The target is the Arm DNA-binding domain-containing protein of Bilophila wadsworthia.

Target sequence: MPLTDTRIKAAKPTDKVYKIYDAEGLYIEVPLTGSKRWRFKYRINGKEKRISLGIYPEIGLKDARENVMKLESRLRRAGTPAS

Starting binder, a nanobody (VHH) numbered sequentially along its chain: QVQLVESGGGLVQAGGSLRLSCAASGRADLLLSMGWFRQAQGKEREFVATINWITGKTYYTNSVKGRFTISRDDATNTVYLQMNSLKPEDTAIYYCAATDDDIEGGVPLPGKYDYWGQGTQVTVSS

The two are predicted to dock like this:
């Protein structure tokens, strides 16, 4: 299920770091302490990559999705679509 | 491969301004981070400023905060360093650096960058 701002705000730390997925490799990471972090997981040239897309709430859900689209646009220009 | 070419260096009086440019060519669309380092004569290369290519998040060393601004042009794979209120201490060779790896969350070290320009001299006179 896609994320919503309500789900992100309601997500609380637990006894371990966990992830809540939005779509297509975008997720928010909920740490034991500190700010929630956007991450994006994708594959390029058979290699899995995981990058940081910012800190919630400075980077909101809409902005995180836009950052994924920017990355995907650049990968298409390079001739190397993400999978 | 990625090639980086700096421009915009020169001689300027203290209090003046310069704008550096760094154009990335080759397989530059894969880059995730670009930035500037500098090396004064007899000193080690030091971090100046970096920008995350996707998020636009910027990072500056303390001695340049409020004076230098890094920016980017996504269409041309070019980064800029606007240097205002220049001081003699800013005199150095300025190097553009880039990587296709994620480096967010730490002090940008030279070893984390795969591609380097040849450098452009900035000289700030009294």
């Amino acid at each position: 299920m896609p994320l919503t701002d309500t789900r992100i705000k309601a997500a609380k730390p637990t006894d371990k770091v966990y992830k809540i997925y939005d779509a297509e490799g975008l997720y928010i990471e909920v740490p034991l302490t500190g700010s929630k972090r956007w991450r994006f997981k994708y594959r390029i040239n058979g290699k899995e990559k995981r990058i940081s897309l910012g800190i919630y709430p400075e980077i909101g859900l809409k902005d995180a999705r836009e950052n994924v689209m920017k990355l995907e646009s650049r990968l298409r220009r390079a001739g190397t679509p993400a999978s | 491969q990625v090639q980086l070419v700096e421009s915009g260096g020169g001689l300027v009086q203290a209090g003046g301004s310069l704008r550096l440019s760094c154009a990335a060519s080759g397989r530059a669309d894969l880059l995730l981070s670009m930035g500037w380092f500098r090396q004064a004569q007899g000193k080690e290369r030091e971090f100046v400023a970096t920008i995350n290519w996707i998020t636009g998040k910027t990072y500056y060393t303390n001695s340049v905060k409020g004076r230098f601004t890094i920016s980017r042009d996504d269409a041309t794979n070019t980064v800029y360093l606007q240097m205002n209120s220049l001081k003699p201490e800013d005199t150095a060779i300025y190097y553009c650096a880039a990587t296709d790896d994620d480096i967010e969350g730490g002090v940008p070290l030279p070893g984390k960058y795969d591609y380097w320009g040849q450098g452009t001299q900035v000289t700030v006179s009294s």

All structures and binding changes here are computed from predicted interfaces rather than measured.

## Mutant 1: p.Ile103Tyr

Introducing p.Ile103Tyr into the binder's CDR3 loop decreases its predicted affinity. Ile103 makes no lasting contact with the target, yet with tyrosine the binder cannot be placed confidently, so the contacts do not explain the loss. The starting design remains the reference, the best design so far, on which each mutant is built and against which it is judged.

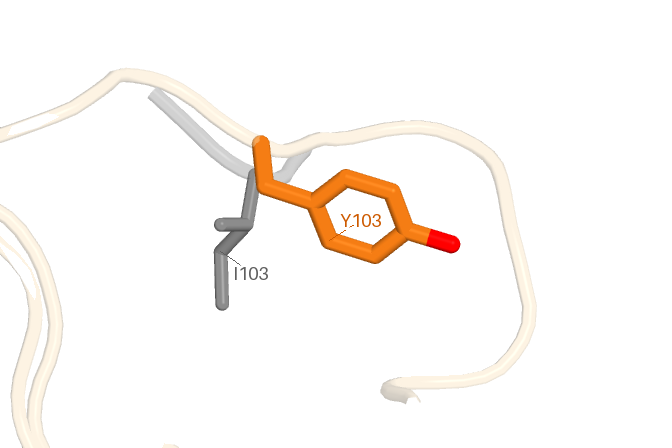
Close-up of p.Ile103Tyr, with the old side chain gray and the new one orange; target residues, blue when shown, are too distant to appear. These views use one predicted model apiece and draw its polar contacts as dashes; the text goes by what most predictions agree on, which may be fewer bonds.

## Mutant 2: p.Asp102Phe

If p.Asp102Phe is made in CDR3, the binder is expected to bind far worse. Asp102 rests against target Ile51 and hydrogen-bonds to both the backbone and side chain of Ser52, on a target strand. Phenylalanine's side chain cannot form these bonds, which may be why the mutant has no reliable pose.

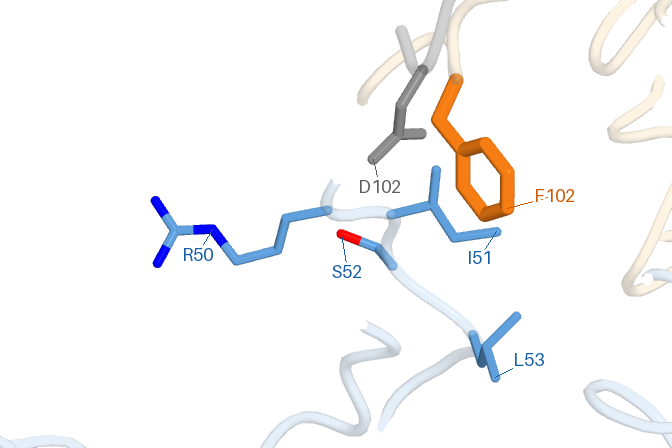
p.Asp102Phe laid onto the reference pose, beside target Arg50, Ile51, Ser52 and Leu53.

## Mutant 3: p.Asp101Gln

The p.Asp101Gln mutant outperforms the reference in predicted binding. In CDR3, Asp101 forms a salt bridge with target Lys49, whereas the neutral glutamine has no regular partner. Exposed salt bridges often contribute little because water competes for both charges, but the contacts do not account for a gain. This mutant becomes the reference.

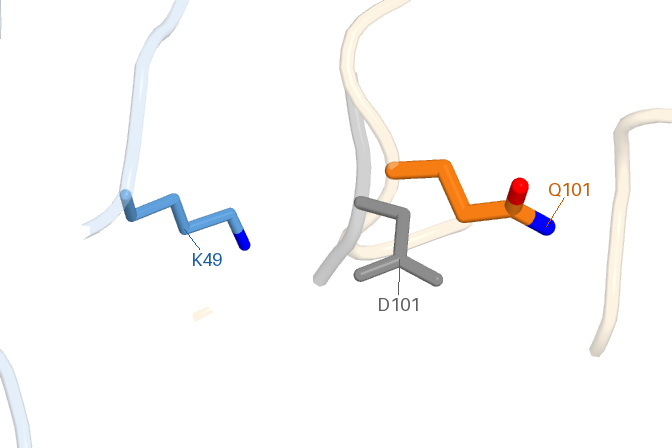
p.Asp101Gln beside target Lys49.

## Mutant 4: p.Leu32Met

I'd call p.Leu32Met a heavy loser for predicted binding. Leu32, in CDR1, only grazes target Lys49 and Ile51, but with methionine the binder's placement becomes uncertain. Perhaps the branched leucine supports the loop in a way the more flexible methionine cannot.

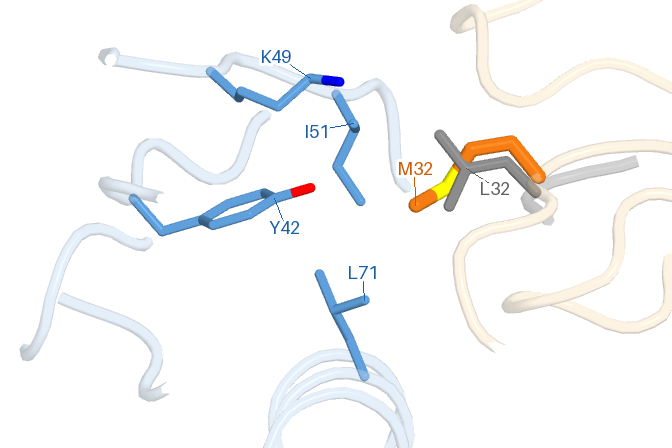
p.Leu32Met with target Tyr42, Lys49, Ile51 and Leu71.

## Mutant 5: p.Ile103Tyr

Introducing p.Ile103Tyr, now alongside Gln101, sharply decreases predicted affinity. Neither isoleucine nor tyrosine touches the target consistently from this position. The cost may be indirect, with the larger ring disturbing CDR3 next to the binder's Asp102.

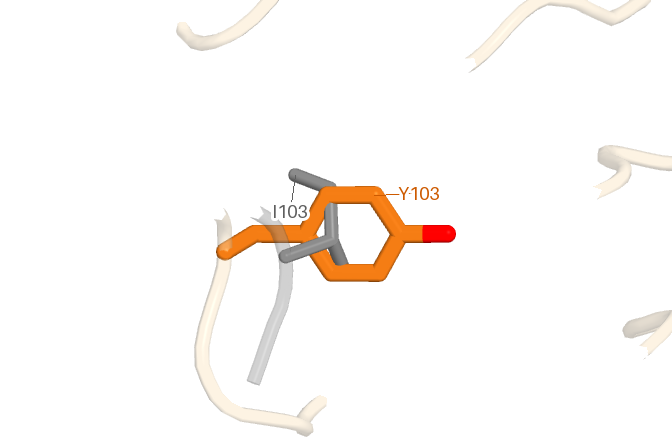
p.Ile103Tyr, with no target residue near enough to draw.

## Mutant 6: p.Leu31Ile

If p.Leu31Ile is made in CDR1, predicted binding is much worse. Both side chains just brush target Arg74, but their neighbors suffer: binder Asp29 loses its packing and salt bridge with target Arg77, and binder Leu30 comes off target Ala78. Isoleucine branches at the beta carbon, close to the backbone, and may reshape the loop.

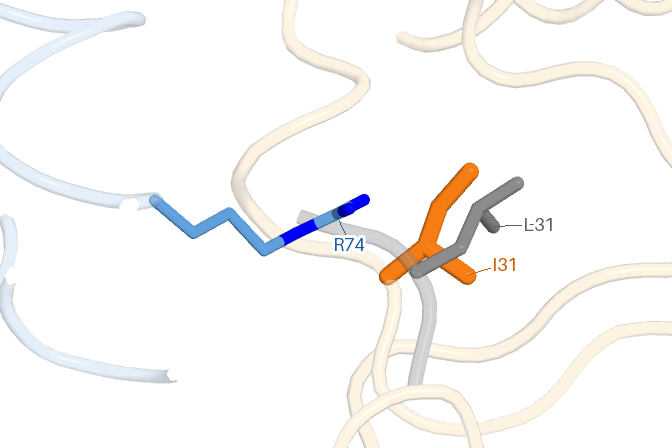
p.Leu31Ile beside target Arg74.

## Mutant 7: p.Ile54Trp

The p.Ile54Trp mutant's modelled binding falls far below that of the reference. Ile54, in CDR2, nestles against target Leu53, Asn67 and Leu71, where a strand meets a helix. Tryptophan yields no dependable pose, plausibly because its double ring is too large for that space.

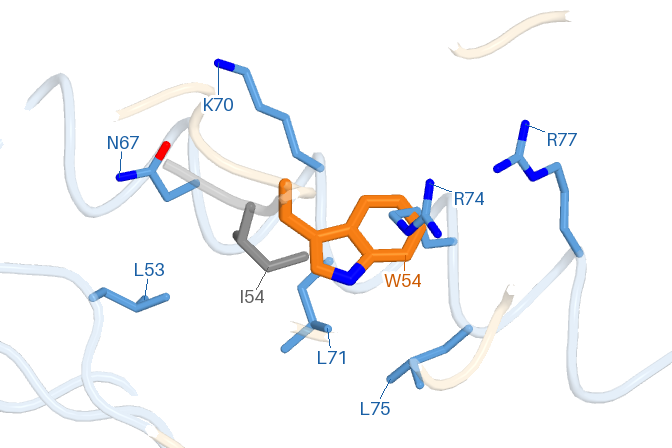
p.Ile54Trp laid onto the reference pose, among target residues including Leu53, Asn67, Leu71 and Arg74.

## Mutant 8: p.Leu31Val

I'd call p.Leu31Val a loser by a wide margin in predicted binding. Valine keeps the glancing contact with target Arg74, but binder Asp29 again lets go of target Arg77, and binder Leu30 of target Ala78. Two beta-branched residues now cause the same losses, strengthening the inference that this shape distorts CDR1.

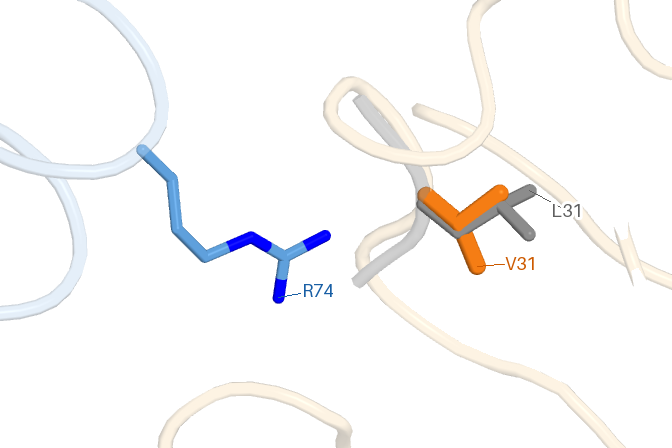
p.Leu31Val beside target Arg74.

## Mutant 9: p.Asp100Ser

Introducing p.Asp100Ser into CDR3 greatly lowers computed affinity. Asp100 makes a backbone hydrogen bond with target Lys49. Serine could in principle keep such a bond, yet no convincing complex emerges, so the aspartate side chain may help position the loop.

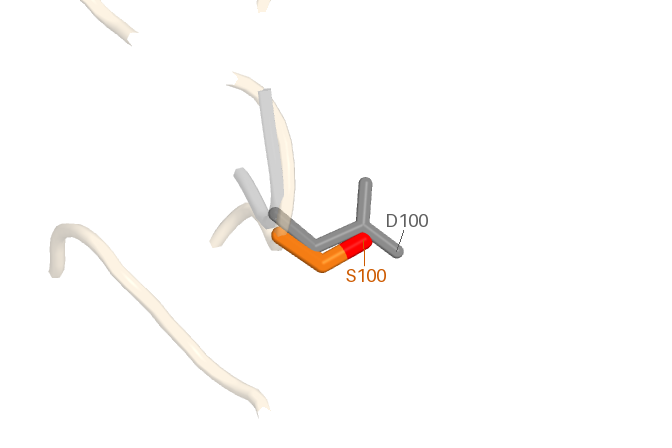
p.Asp100Ser, with no target residue within drawing range.

## Mutant 10: p.Ile54Gln

If p.Ile54Gln is made, the binder is predicted to bind far more weakly. Isoleucine's packing against target Leu53, Asn67 and Leu71 gives way to an uncertain pose. A polar amide is probably a poor partner for the two leucines, suggesting that this CDR2 position is sensitive to polarity as well as size.

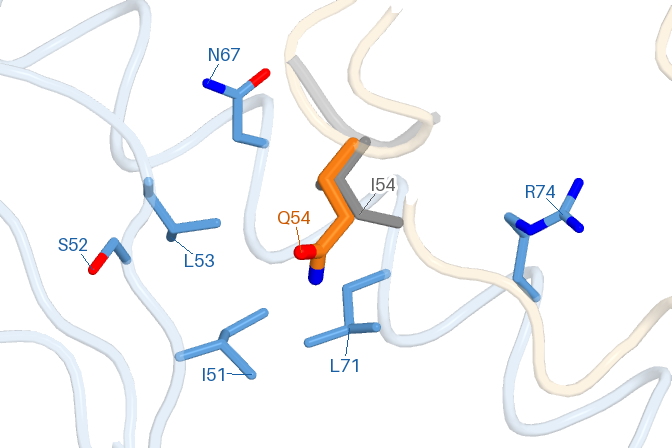
p.Ile54Gln laid onto the reference pose, among target residues including Leu53, Asn67 and Leu71.

## Mutant 11: p.Ala28Thr

The p.Ala28Thr mutant greatly underperforms the reference in predicted binding. Ala28, in CDR1, forms a backbone hydrogen bond with target Arg74, while the threonine version cannot be positioned reliably. A small side chain may be what lets the backbone adopt the necessary shape.

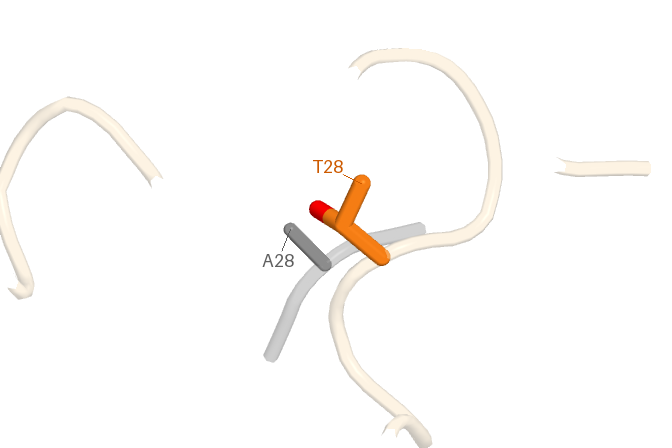
p.Ala28Thr, with no target residue close enough to show.

## Mutant 12: p.Asp29Trp

I'd call p.Asp29Trp a major loser for modelled binding. From CDR1, Asp29 makes a backbone hydrogen bond with target Arg74, lies against Arg77 and Ala78, and forms a salt bridge with Arg77. Tryptophan leaves the pose in doubt, probably because it removes the negative charge and adds bulk beside this positively charged helix.

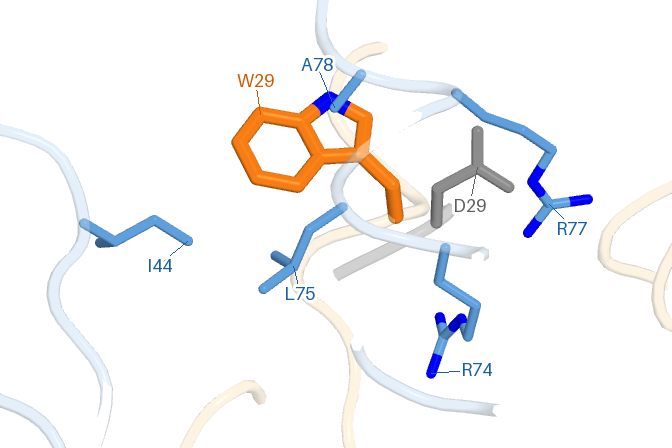
p.Asp29Trp with target Ile44, Arg74, Leu75, Arg77 and Ala78.

## Mutant 13: p.Lys57Pro

Introducing p.Lys57Pro into CDR2 reduces predicted affinity. Lys57 forms a salt bridge with Glu58 in a target loop, and proline makes no persistent contact in its place. Proline also restricts the backbone, so the lost charge pair need not be the cause.

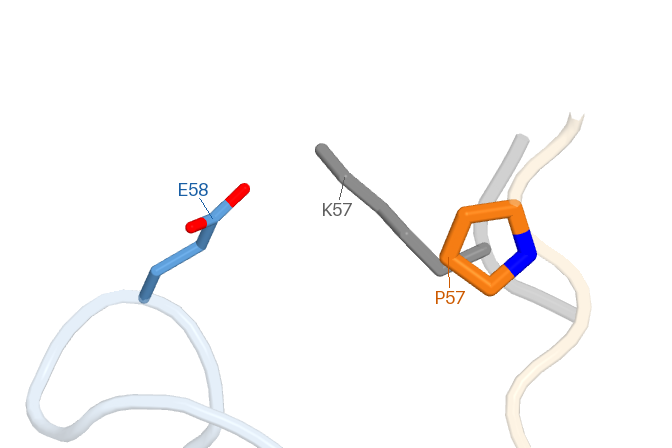
p.Lys57Pro beside target Glu58.

## Mutant 14: p.Ile54Val

If p.Ile54Val is made, the binder is expected to bind worse. Valine keeps the contacts with target Leu53, Asn67 and Leu71 and even adds Ile51. Being one carbon smaller, it may fill the space less snugly, though it costs less than tryptophan or glutamine.

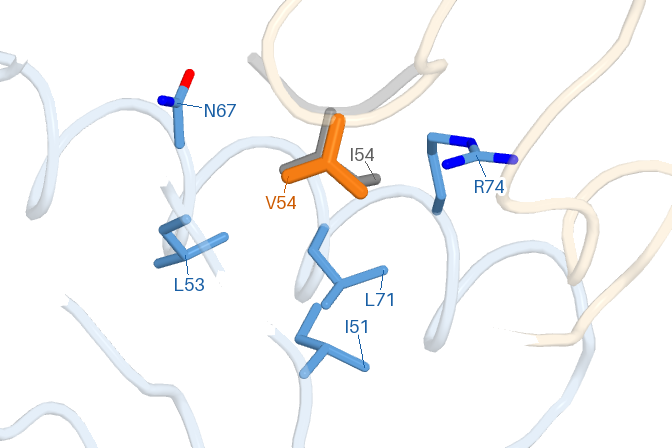
p.Ile54Val with target Ile51, Leu53, Asn67, Leu71 and Arg74.

## Mutant 15: p.Trp53Gln

The p.Trp53Gln mutant outperforms the reference in computed binding. Trp53, in CDR2, lies against target Arg74, which glutamine only skims. Meanwhile, binder Leu31 gains a backbone hydrogen bond with Arg74, and binder Arg72 comes near that same arginine, a potentially repulsive pairing. Removing the bulky ring may let Arg74 settle against CDR1, outweighing the repulsion. This mutant becomes the reference, carrying Gln53 and Gln101.

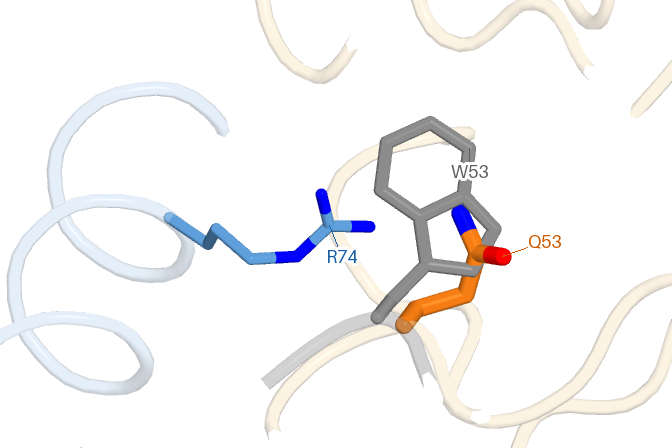
p.Trp53Gln beside target Arg74.

## Mutant 16: p.Asp102Phe

On this reference, I'd call p.Asp102Phe a heavy loser for predicted binding. Asp102 still sits against target Ile51 and hydrogen-bonds to Ser52, and phenylalanine again gives no trustworthy pose. The same result in two backgrounds suggests that this strand needs a small, polar partner.

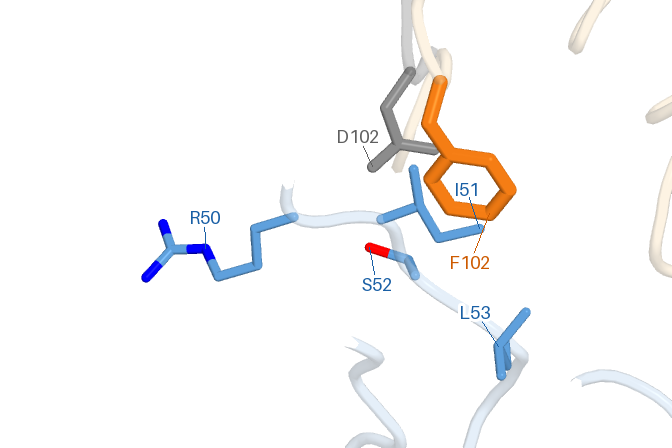
p.Asp102Phe laid onto the reference pose, beside target Arg50, Ile51, Ser52 and Leu53.

## What the target wants

The best design combines p.Trp53Gln and p.Asp101Gln. It is predicted to bind far better than the starting design, with moderate confidence in the modelled interface.

Final sequence: QVQLVESGGGLVQAGGSLRLSCAASGRADLLLSMGWFRQAQGKEREFVATINQITGKTYYTNSVKGRFTISRDDATNTVYLQMNSLKPEDTAIYYCAATDQDIEGGVPLPGKYDYWGQGTQVTVSS

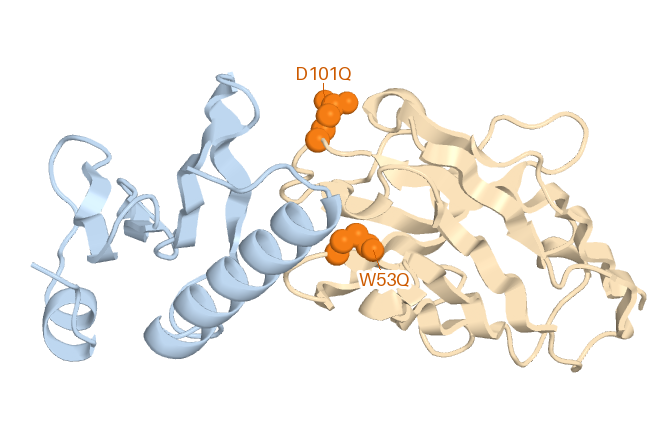
The whole final complex, with the target pale blue, the binder pale orange, and the Gln53 and Gln101 side chains as orange spheres.

The predictions favor a binder that meets the target's helical Arg74 and Arg77 with acidic side chains and backbone hydrogen bonds. Binder Asp29 and framework Asp74 supply the charges, while Ala28, Asp29 and Leu31 make the backbone bonds and framework Asn77 adds another hydrogen bond. Along the target's strands, binder Asp100 bonds to Lys49, binder Asp102 and Glu104 bond to Ser52, and Glu104 also pairs with target Arg39.

For packing, the predictions prefer a medium-sized hydrophobic residue at binder position 54, against target Asn67 and Leu71, with isoleucine the best of those tried. Binder Thr55 covers target Leu53, and binder Leu30 meets target Ile44 and Ala78. Glutamine is favored over the original residues at binder positions 53 and 101, despite making little contact.

In the binder, the predictions disfavor aromatic replacements at 29, 54, 102 and 103, beta-branching at 28 and 31, methionine at 32, glutamine or valine at 54, proline at 57 and serine at 100. Leu31, Leu32 and Ile103 appear worth keeping even though their side chains have little contact with the target, probably because they hold the binding loops in shape.